Mutating a minibinder against the chaperone NapD

The target is the chaperone NapD from Enterobacterales: MPTNWQVCSLIVQAKGEDLQAIGTQLNAFPGCEVAVSDRESGQLIVVAEAEHSETLMQTIESVRNVAGVLAVSLVYHQQDEQGEETP

The starting minibinder is: SALERETRRTIRWVRAYAQLLKVRGLSKYVRRETRRLFNENMRLLRSLAREIRRQGFYKIARRAERALPEAA

Co-folded model of the target and the binder:
């Protein structure tokens, strides 16, 4: 059973007026968390993780498809090599 | 163990924030908050590295310690 966690960080761009609603939707995705939200610039910093690469890619696509998201930039992607005692 | 899981998670977050701070297009507010989160996780990781080494988990302790000297 693979236990190599995938992690990435994203910059999400949207209109400032939409950021609260978008952030709420992003936080609801499994393994996805909005770390920073800036209404003035329209930037959200999102960290996402998943047990499998395919799952992480599905999360990124889900983020891209949220209504009001103008752009998604992948900043960092790393596979974690320890794979023990992960639920 | 919970300590091992928390240490591995904190390493991931430190690395993720370090890469974000290299991005040139962040707003001033976003950069400041990202730096704050990075520093908080660094402080936590420093504490976790000491405890996990004290418990004898040297391999993961070394991984944590390698993630700490990013300030250079």
């Amino acid at each position: 059973m693979p236990t190599n966690w995938q992690v990435c960080s994203l910059i999400v761009q949207a209109k400032g007026e939409d950021l609260q609603a978008i952030g709420t939707q992003l936080n609801a995705f499994p393994g996805c968390e909005v770390a920073v939200s800036d209404r003035e610039s329209g930037q959200l910093i999102v960290v996402a993780e998943a047990e499998h690469s395919e799952t992480l890619m599905q999360t990124i696509e889900s983020v891209r498809n949220v209504a009001g998201v103008l752009a998604v930039s992948l900043v960092y992607h790393q596979q974690d090599e320890q794979g023990e005692e992960t639920p | 163990s919970a300590l091992e899981r928390e240490t591995r998670r904190t390493i991931r977050w430190v690395r993720a924030y370090a890469q974000l701070l290299k991005v040139r297009g962040l707003s001033k507010y976003v950069r400041r908050e990202t730096r704050r989160l990075f520093n908080e996780n660094m402080r936590l990781l420093r504490s976790l590295a000491r405890e996990i080494r004290r418990q004898g988990f040297y391999k993961i302790a070394r991984r944590a310690e390698r993630a700490l000297p990013e300030a250079a």

All structures and binding effects described here are predicted by computer, and none has been measured in a laboratory.

Trial 1. What p.Glu4Gln + p.Trp13Arg does to the starting binder, basically, is boost predicted binding. In helix 1, Glu4 sits near the like-charged target Glu85, whereas Gln4 hydrogen-bonds to target Glu84 and the Glu85 backbone. Trp13 rests on target Val47, while Arg13 forms a salt bridge with target Glu33. Binder Arg12 also gains contact with target Trp5. Both mutations plausibly suit an acidic surface, though their effects cannot be separated. This variant becomes the parent, the design on which further mutations are made.

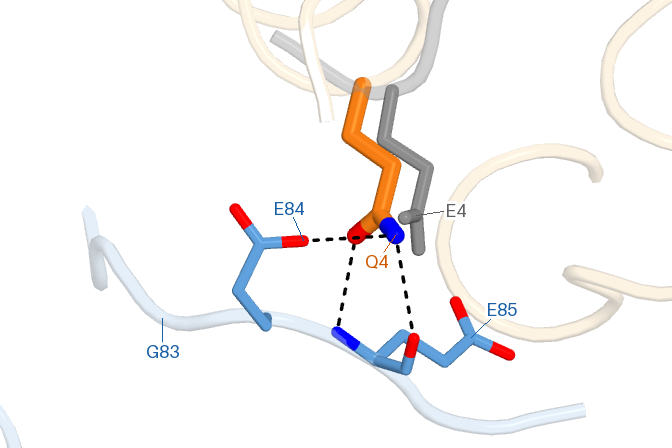
The p.Glu4Gln site, with the old side chain in gray, the new one in orange, and target Gly83, Glu84 and Glu85 in blue. These views use one predicted model apiece and draw its polar contacts as dashes; some don't hold up in repeat predictions, and the text doesn't count them.

Trial 2. According to the prediction, the p.Lys59Arg variant binds the target about as well as the parent. Either residue, in helix 3, lies against target Glu85 and makes a backbone hydrogen bond to it. Arginine adds a salt bridge with target Glu81, but the extra pairing brings no clear benefit, and Lys59 stays.

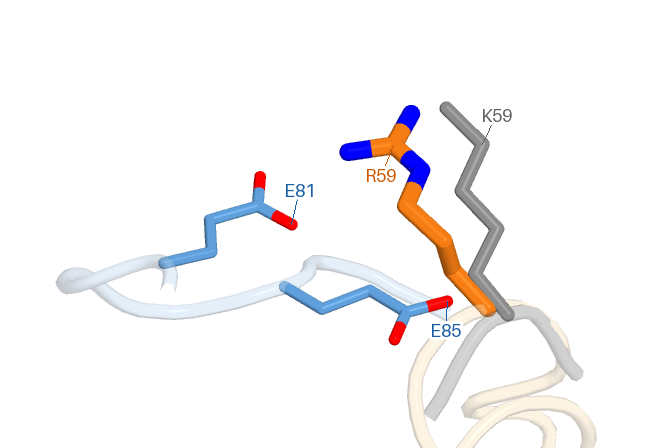
The p.Lys59Arg site with target Glu81 and Glu85.

Trial 3. So, p.Tyr29Leu + p.Phe57Glu versus the parent: the variant is predicted to bind more weakly. In helix 2, Leu29 touches target Asp38 as tyrosine does. The binder's loop residue Phe57 lies against Glu85, Thr86 and Pro87 in the target's tail, but Glu57 finds no lasting contact, perhaps repelled by that acidic stretch. Binder Ser1 and Gln4 also lose their hydrogen bonds to the tail. New contacts, including a salt bridge from binder Arg9 to target Glu49, do not compensate, and the pair is dropped.

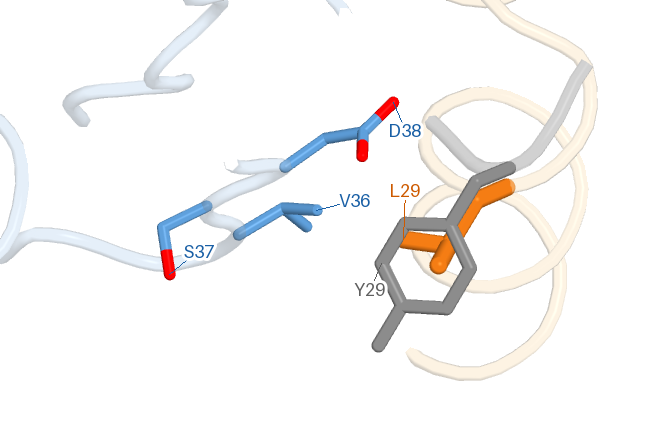
The p.Tyr29Leu site with target Val36, Ser37 and Asp38.

Trial 4. What p.Gln19Glu + p.Ile60Leu does is leave predicted binding about as it was. In helix 1, Glu19 leans on target Tyr76 as glutamine does. In helix 3, Leu60 gives up isoleucine's packing against target Glu85 but keeps the backbone hydrogen bond, which suggests that this packing is dispensable. The parent is unchanged.

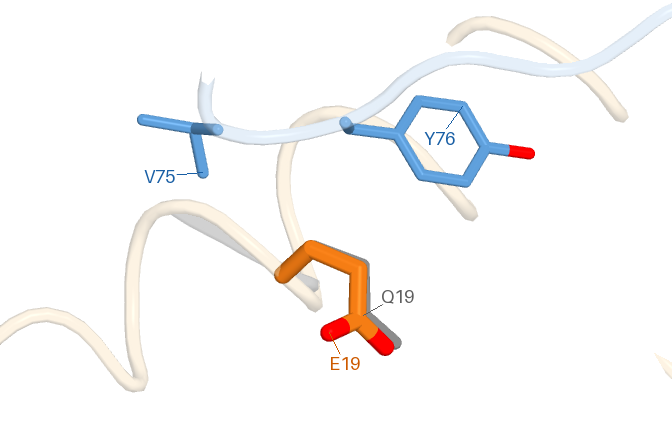
The p.Gln19Glu site with target Val75 and Tyr76.

Trial 5. According to the prediction, the p.Ser1Arg + p.Thr34Tyr variant binds far worse than the parent. At the binder's N terminus, Arg1 trades a backbone hydrogen bond to target Glu84 for packing and a salt bridge. In helix 2, Thr34 only grazes target Val36 and Ile45, while Tyr34 presses on Ile45. Elsewhere, binder Gln4 loses its hydrogen bond to target Glu84, Arg12 its salt bridge to target Asp80, and Leu20 its contact with target Ile11. The larger side chains may unsettle the surrounding fit, and neither is kept.

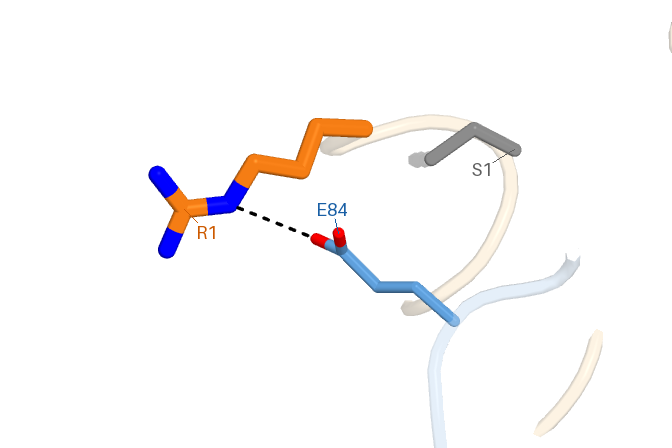
The p.Ser1Arg site with target Glu84.

Trial 6. So, p.Arg15Lys versus the parent: they are predicted to bind about the same. Arg15, in helix 1, skims target Tyr76 and Gln78, and Lys15 settles against Tyr76. The swap preserves a positive charge on a long, flexible side chain, which may be why it matters so little. Arg15 stays.

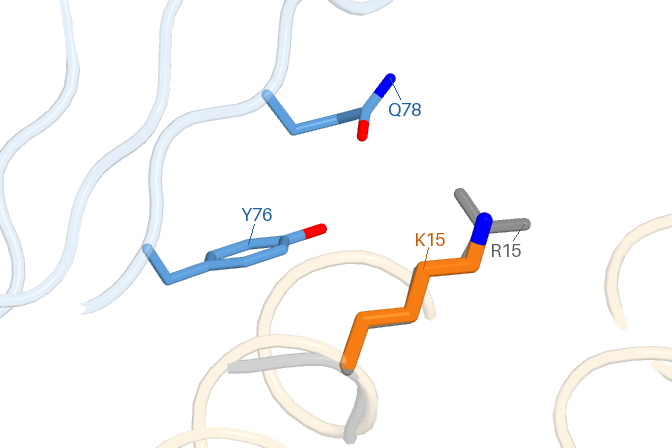
The p.Arg15Lys site with target Tyr76 and Gln78.

Trial 7. Combining p.Arg15Lys + p.Ile60Leu basically leaves computed binding where it was. Lys15 again meets target Tyr76, and Leu60 again keeps only the backbone hydrogen bond to target Glu85. These conservative mutations, each tolerated earlier, show no hidden benefit together and are not carried forward.

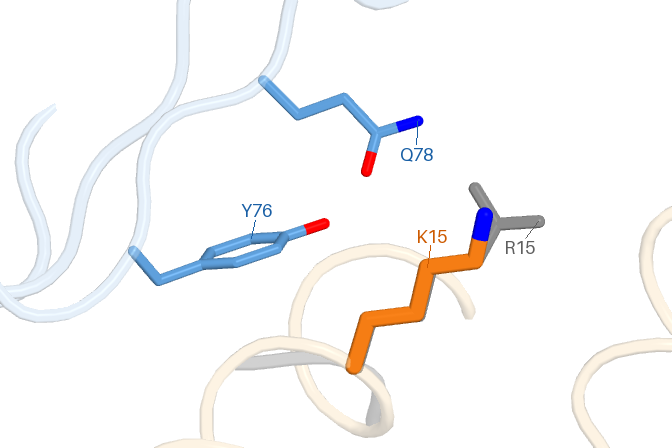
The p.Arg15Lys site in this variant, with target Tyr76 and Gln78.

Trial 8. In the prediction, the p.Tyr29Ile + p.Phe57Met variant binds worse than the parent. Ile29 maintains contact with target Asp38, but Met57 fails to hold the target's tail, and binder Ser1 and Gln4 again lose their hydrogen bonds there. Methionine is uncharged, so repulsion cannot be the whole explanation for losing the tail. A flat aromatic ring may offer support that a flexible chain cannot. The parent stands.

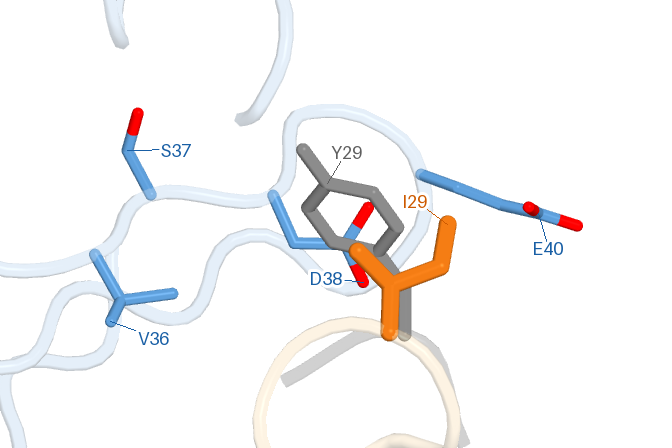
The p.Tyr29Ile site with target Val36, Ser37, Asp38 and Glu40.

Trial 9. So, p.Gly56Tyr + p.Phe57Ile versus the parent: the variant is expected to bind more weakly. Gly56 lightly brushes target Glu85 and Pro87, and Phe57 rests on the tail, but neither new loop residue engages the target steadily. The tail hydrogen bonds of binder Ser1 and Gln4 vanish again, while binder Arg9 pairs with target Glu49. Loss of Phe57 is the thread shared with trials 3 and 8, making it the likely cause, although it is never mutated alone. Both mutations are discarded.

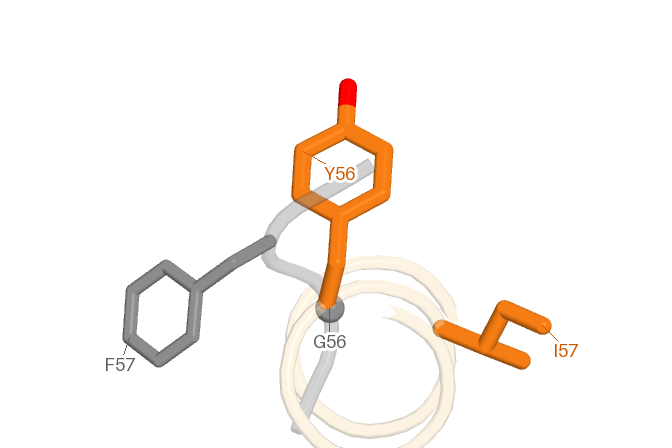
The p.Gly56Tyr + p.Phe57Ile sites, with the old binder laid onto the new pose and no target residue near enough to draw.

Trial 10. What p.Leu20Gly + p.Val23Leu does is sharply reduce predicted binding. Leu20, in helix 1, nestles among Ser9, Ile11, Ile45 and Val75 on the target's strands, and glycine has no side chain to fill that space. In the following loop, Leu23 touches target Ile11 and Val75 just as valine does. The loss probably comes from uncovering a largely hydrophobic patch, and glycine may also loosen the helix. The parent is retained.

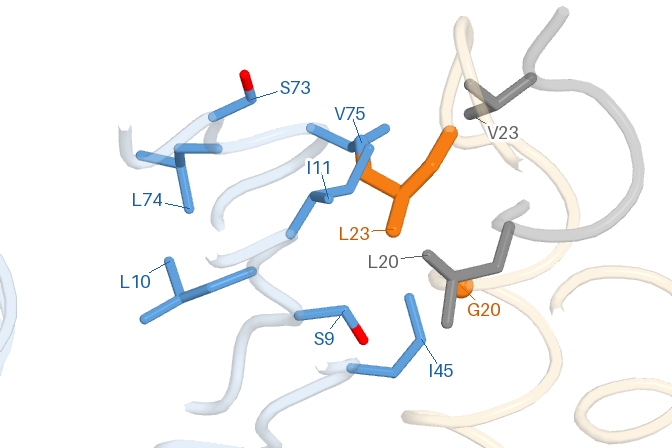
The p.Leu20Gly + p.Val23Leu sites with target residues including Ser9, Ile11, Ile45 and Val75.

Trial 11. According to the prediction, the p.Tyr29Thr + p.Val30Thr variant binds much like the parent. In helix 2, Thr29 still meets target Asp38. Val30 contacts target Val36, Asp38 and Ile45, whereas the similarly shaped Thr30 keeps Ile45 and hydrogen-bonds to target Gln43. Binder Leu20 and Val23 slip off target Ile11. The new polar contact may offset the lost packing, but the pair is not adopted.

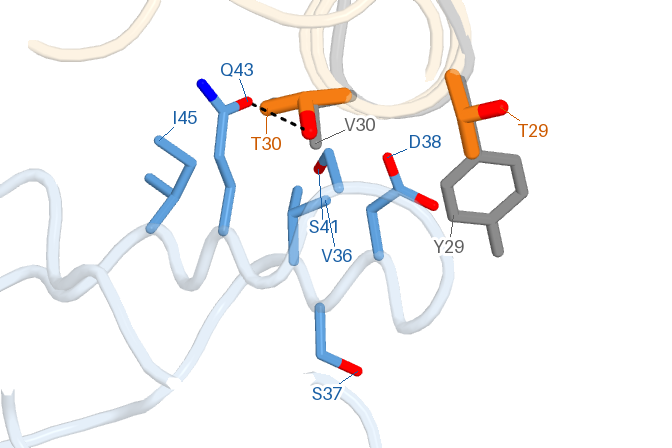
The p.Tyr29Thr + p.Val30Thr sites with target residues including Val36, Asp38, Gln43 and Ile45.

Trial 12. So, p.Ala16Val + p.Tyr58Phe versus the parent: the variant is predicted to bind tighter. Position 16, in helix 1, touches target Tyr76 before and after, and position 58, in helix 3, keeps its backbone hydrogen bond to target Glu85. The contacts therefore do not explain the gain. Valine may fill the space beside the target's ring more snugly, but removing the hydroxyl at position 58 could also matter. Both mutations enter the new parent.

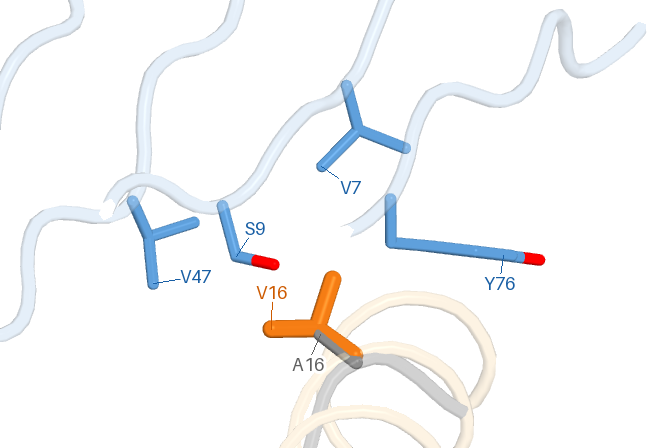
The p.Ala16Val site with target Val7, Ser9, Val47 and Tyr76.

Trial 13. What p.Arg12Ser does, basically, is leave modelled binding as it was. From helix 1, Arg12 lies against target Trp5, Val7 and Asp80 and forms salt bridges with target Glu49 and Asp80. The much smaller serine retains Val7 and hydrogen-bonds to Asp80. Salt bridges must compete with water, so these may contribute less than their appearance suggests. Arg12 remains.

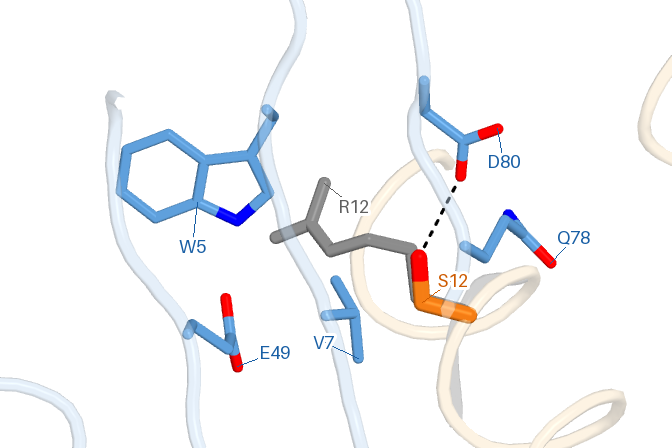
The p.Arg12Ser site with target Trp5, Val7, Glu49, Gln78 and Asp80.

Trial 14. The p.Gln19Ala variant is computed to bind about as well as the parent. Alanine still reaches target Tyr76 from helix 1. Together with the glutamate in trial 4, this suggests that the contact needs little beyond the base of the side chain. The parent keeps Gln19.

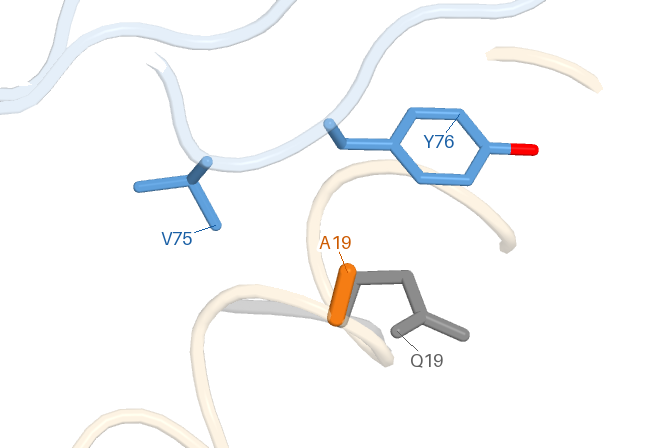
The p.Gln19Ala site with target Val75 and Tyr76.

Trial 15. So, p.Ser27His + p.Thr34Val versus the parent: predicted binding is about equal. In the loop after helix 1, His27 exchanges serine's hydrogen bond to target Asp38 for packing on target Ser41, while the backbone hydrogen bond to target Gln43 survives. Val34, close to threonine in size, stays at the fringe of target Val36 and Ile45. The preserved backbone contact may explain the loop's tolerance. Neither mutation is kept.

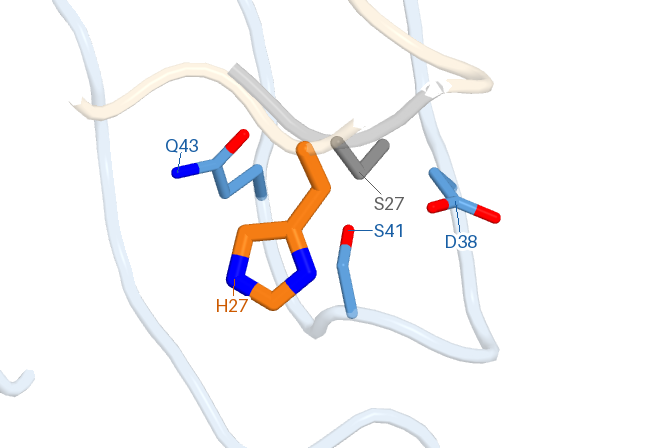
The p.Ser27His site with target Asp38, Ser41 and Gln43.

Trial 16. What p.Arg13Tyr + p.Phe57Met does is reduce predicted binding. In the current parent, Arg13 forms salt bridges with target Glu33 and Glu49 and lies on target Val47. Tyr13 keeps the packing and hydrogen-bonds to Glu49, but offers no positive charge. Met57 again releases the tail, and binder Ser1 and Gln4 lose their hold on target Glu84. Either mutation could contribute, and both are dropped.

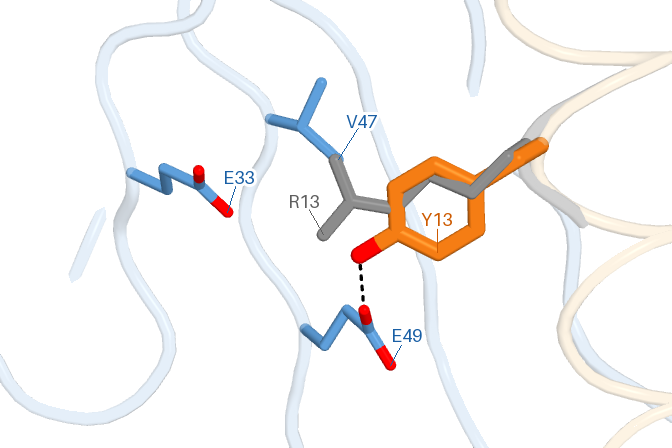
The p.Arg13Tyr site with target Glu33, Val47 and Glu49.

Trial 17. According to the prediction, the p.Leu26Asp + p.Glu33Thr variant binds far worse than the parent. The binder's loop residue Leu26 covers target Ile11, while Asp26 hardly reaches target Ile11 or Gln43. Binder position 33, in helix 2, touches target Val36 either way. Binder Gly25 loses its backbone hydrogen bond to target Gln43, and binder Arg15 its contact with target Tyr76. A charge beside a hydrophobic patch plausibly displaces the loop, though the aspartate is not tested alone. The parent stands.

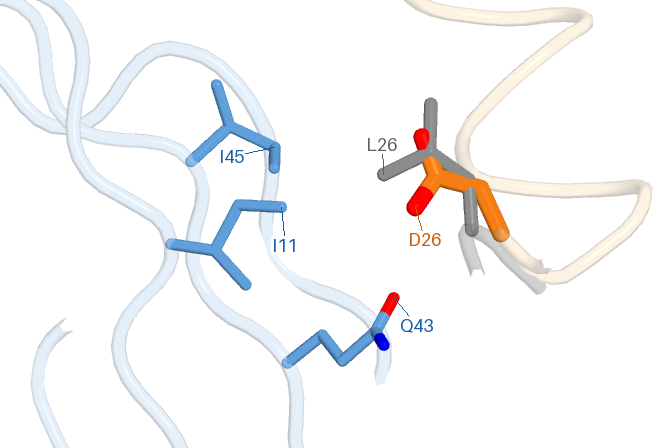
The p.Leu26Asp site with target Ile11, Gln43 and Ile45.

Trial 18. So, p.Pro69Ala versus the parent: the variant is predicted to bind tighter. Neither residue at this helix 3 position makes lasting contact with the target, so the contacts offer no explanation. Proline lacks the backbone hydrogen that a regular helix uses, and alanine may help indirectly by steadying the fold. The mutation is carried forward.

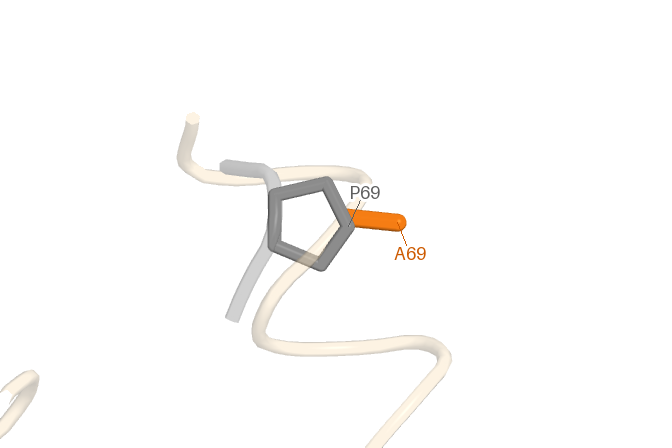
The p.Pro69Ala site, with no target residue near enough to draw.

Trial 19. What p.Arg63Glu does, basically, is leave predicted binding unchanged. Arg63, in helix 3, forms a salt bridge with target Asp80, and Glu63 puts a like charge beside it instead. Tolerance of a full charge reversal suggests that this pairing contributes little, perhaps because it is exposed to water. Arg63 stays.

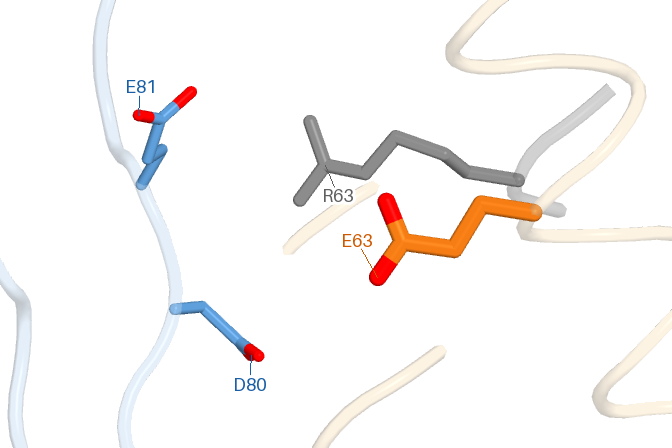
The p.Arg63Glu site with target Asp80 and Glu81.

The best design comes from trial 18 and carries p.Glu4Gln + p.Trp13Arg + p.Ala16Val + p.Tyr58Phe + p.Pro69Ala. It is predicted to bind far better than the starting design, and its interface is modelled with confidence.

Its sequence is: SALQRETRRTIRRVRVYAQLLKVRGLSKYVRRETRRLFNENMRLLRSLAREIRRQGFFKIARRAERALAEAA

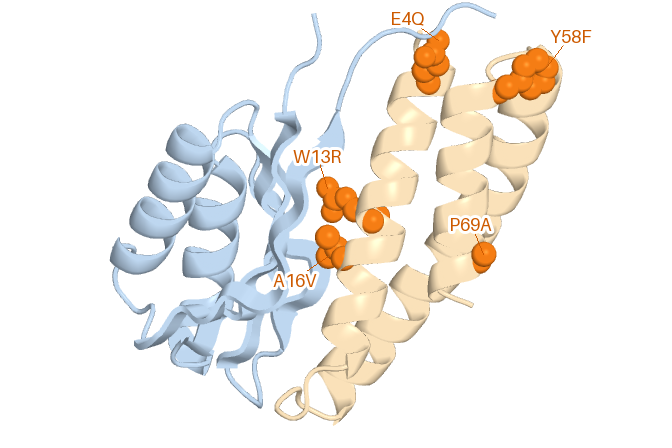
The whole final complex, with the target in pale blue, the binder in pale orange, and side chains that differ from the start as orange spheres.

Against NapD, the predictions favor hydrophobic cover for the target's strands. Binder Leu20 and Leu26 supply it around target Ile11, and Val16 sits against target Tyr76, while binder Gly25 and Ser27 make backbone hydrogen bonds to target Gln43. Near the target's acidic residues, the favored combination is a neutral hydrogen-bonding glutamine at binder position 4 and a positive arginine at 13, which reaches target Glu33 and Glu49.

The predictions also favor holding the target's tail, from Glu84 to Pro87, with phenylalanine at binder position 57, supported by hydrogen bonds from Ser1, Gln4 and the backbone at 58 to 60. Phe58 is favored in company with Val16, and helix-friendly alanine is preferred to proline at 69, away from the interface.

The changes to avoid, with the caution that each comes from a paired mutation, are replacing binder Phe57, stripping the side chain from 20, placing an acid at 26, and adding bulk at 1 and 34 together. Binder positions 12, 15, 19, 59, 60 and 63 tolerate the substitutions tried, and an extra salt bridge is not in itself a reason to expect tighter binding.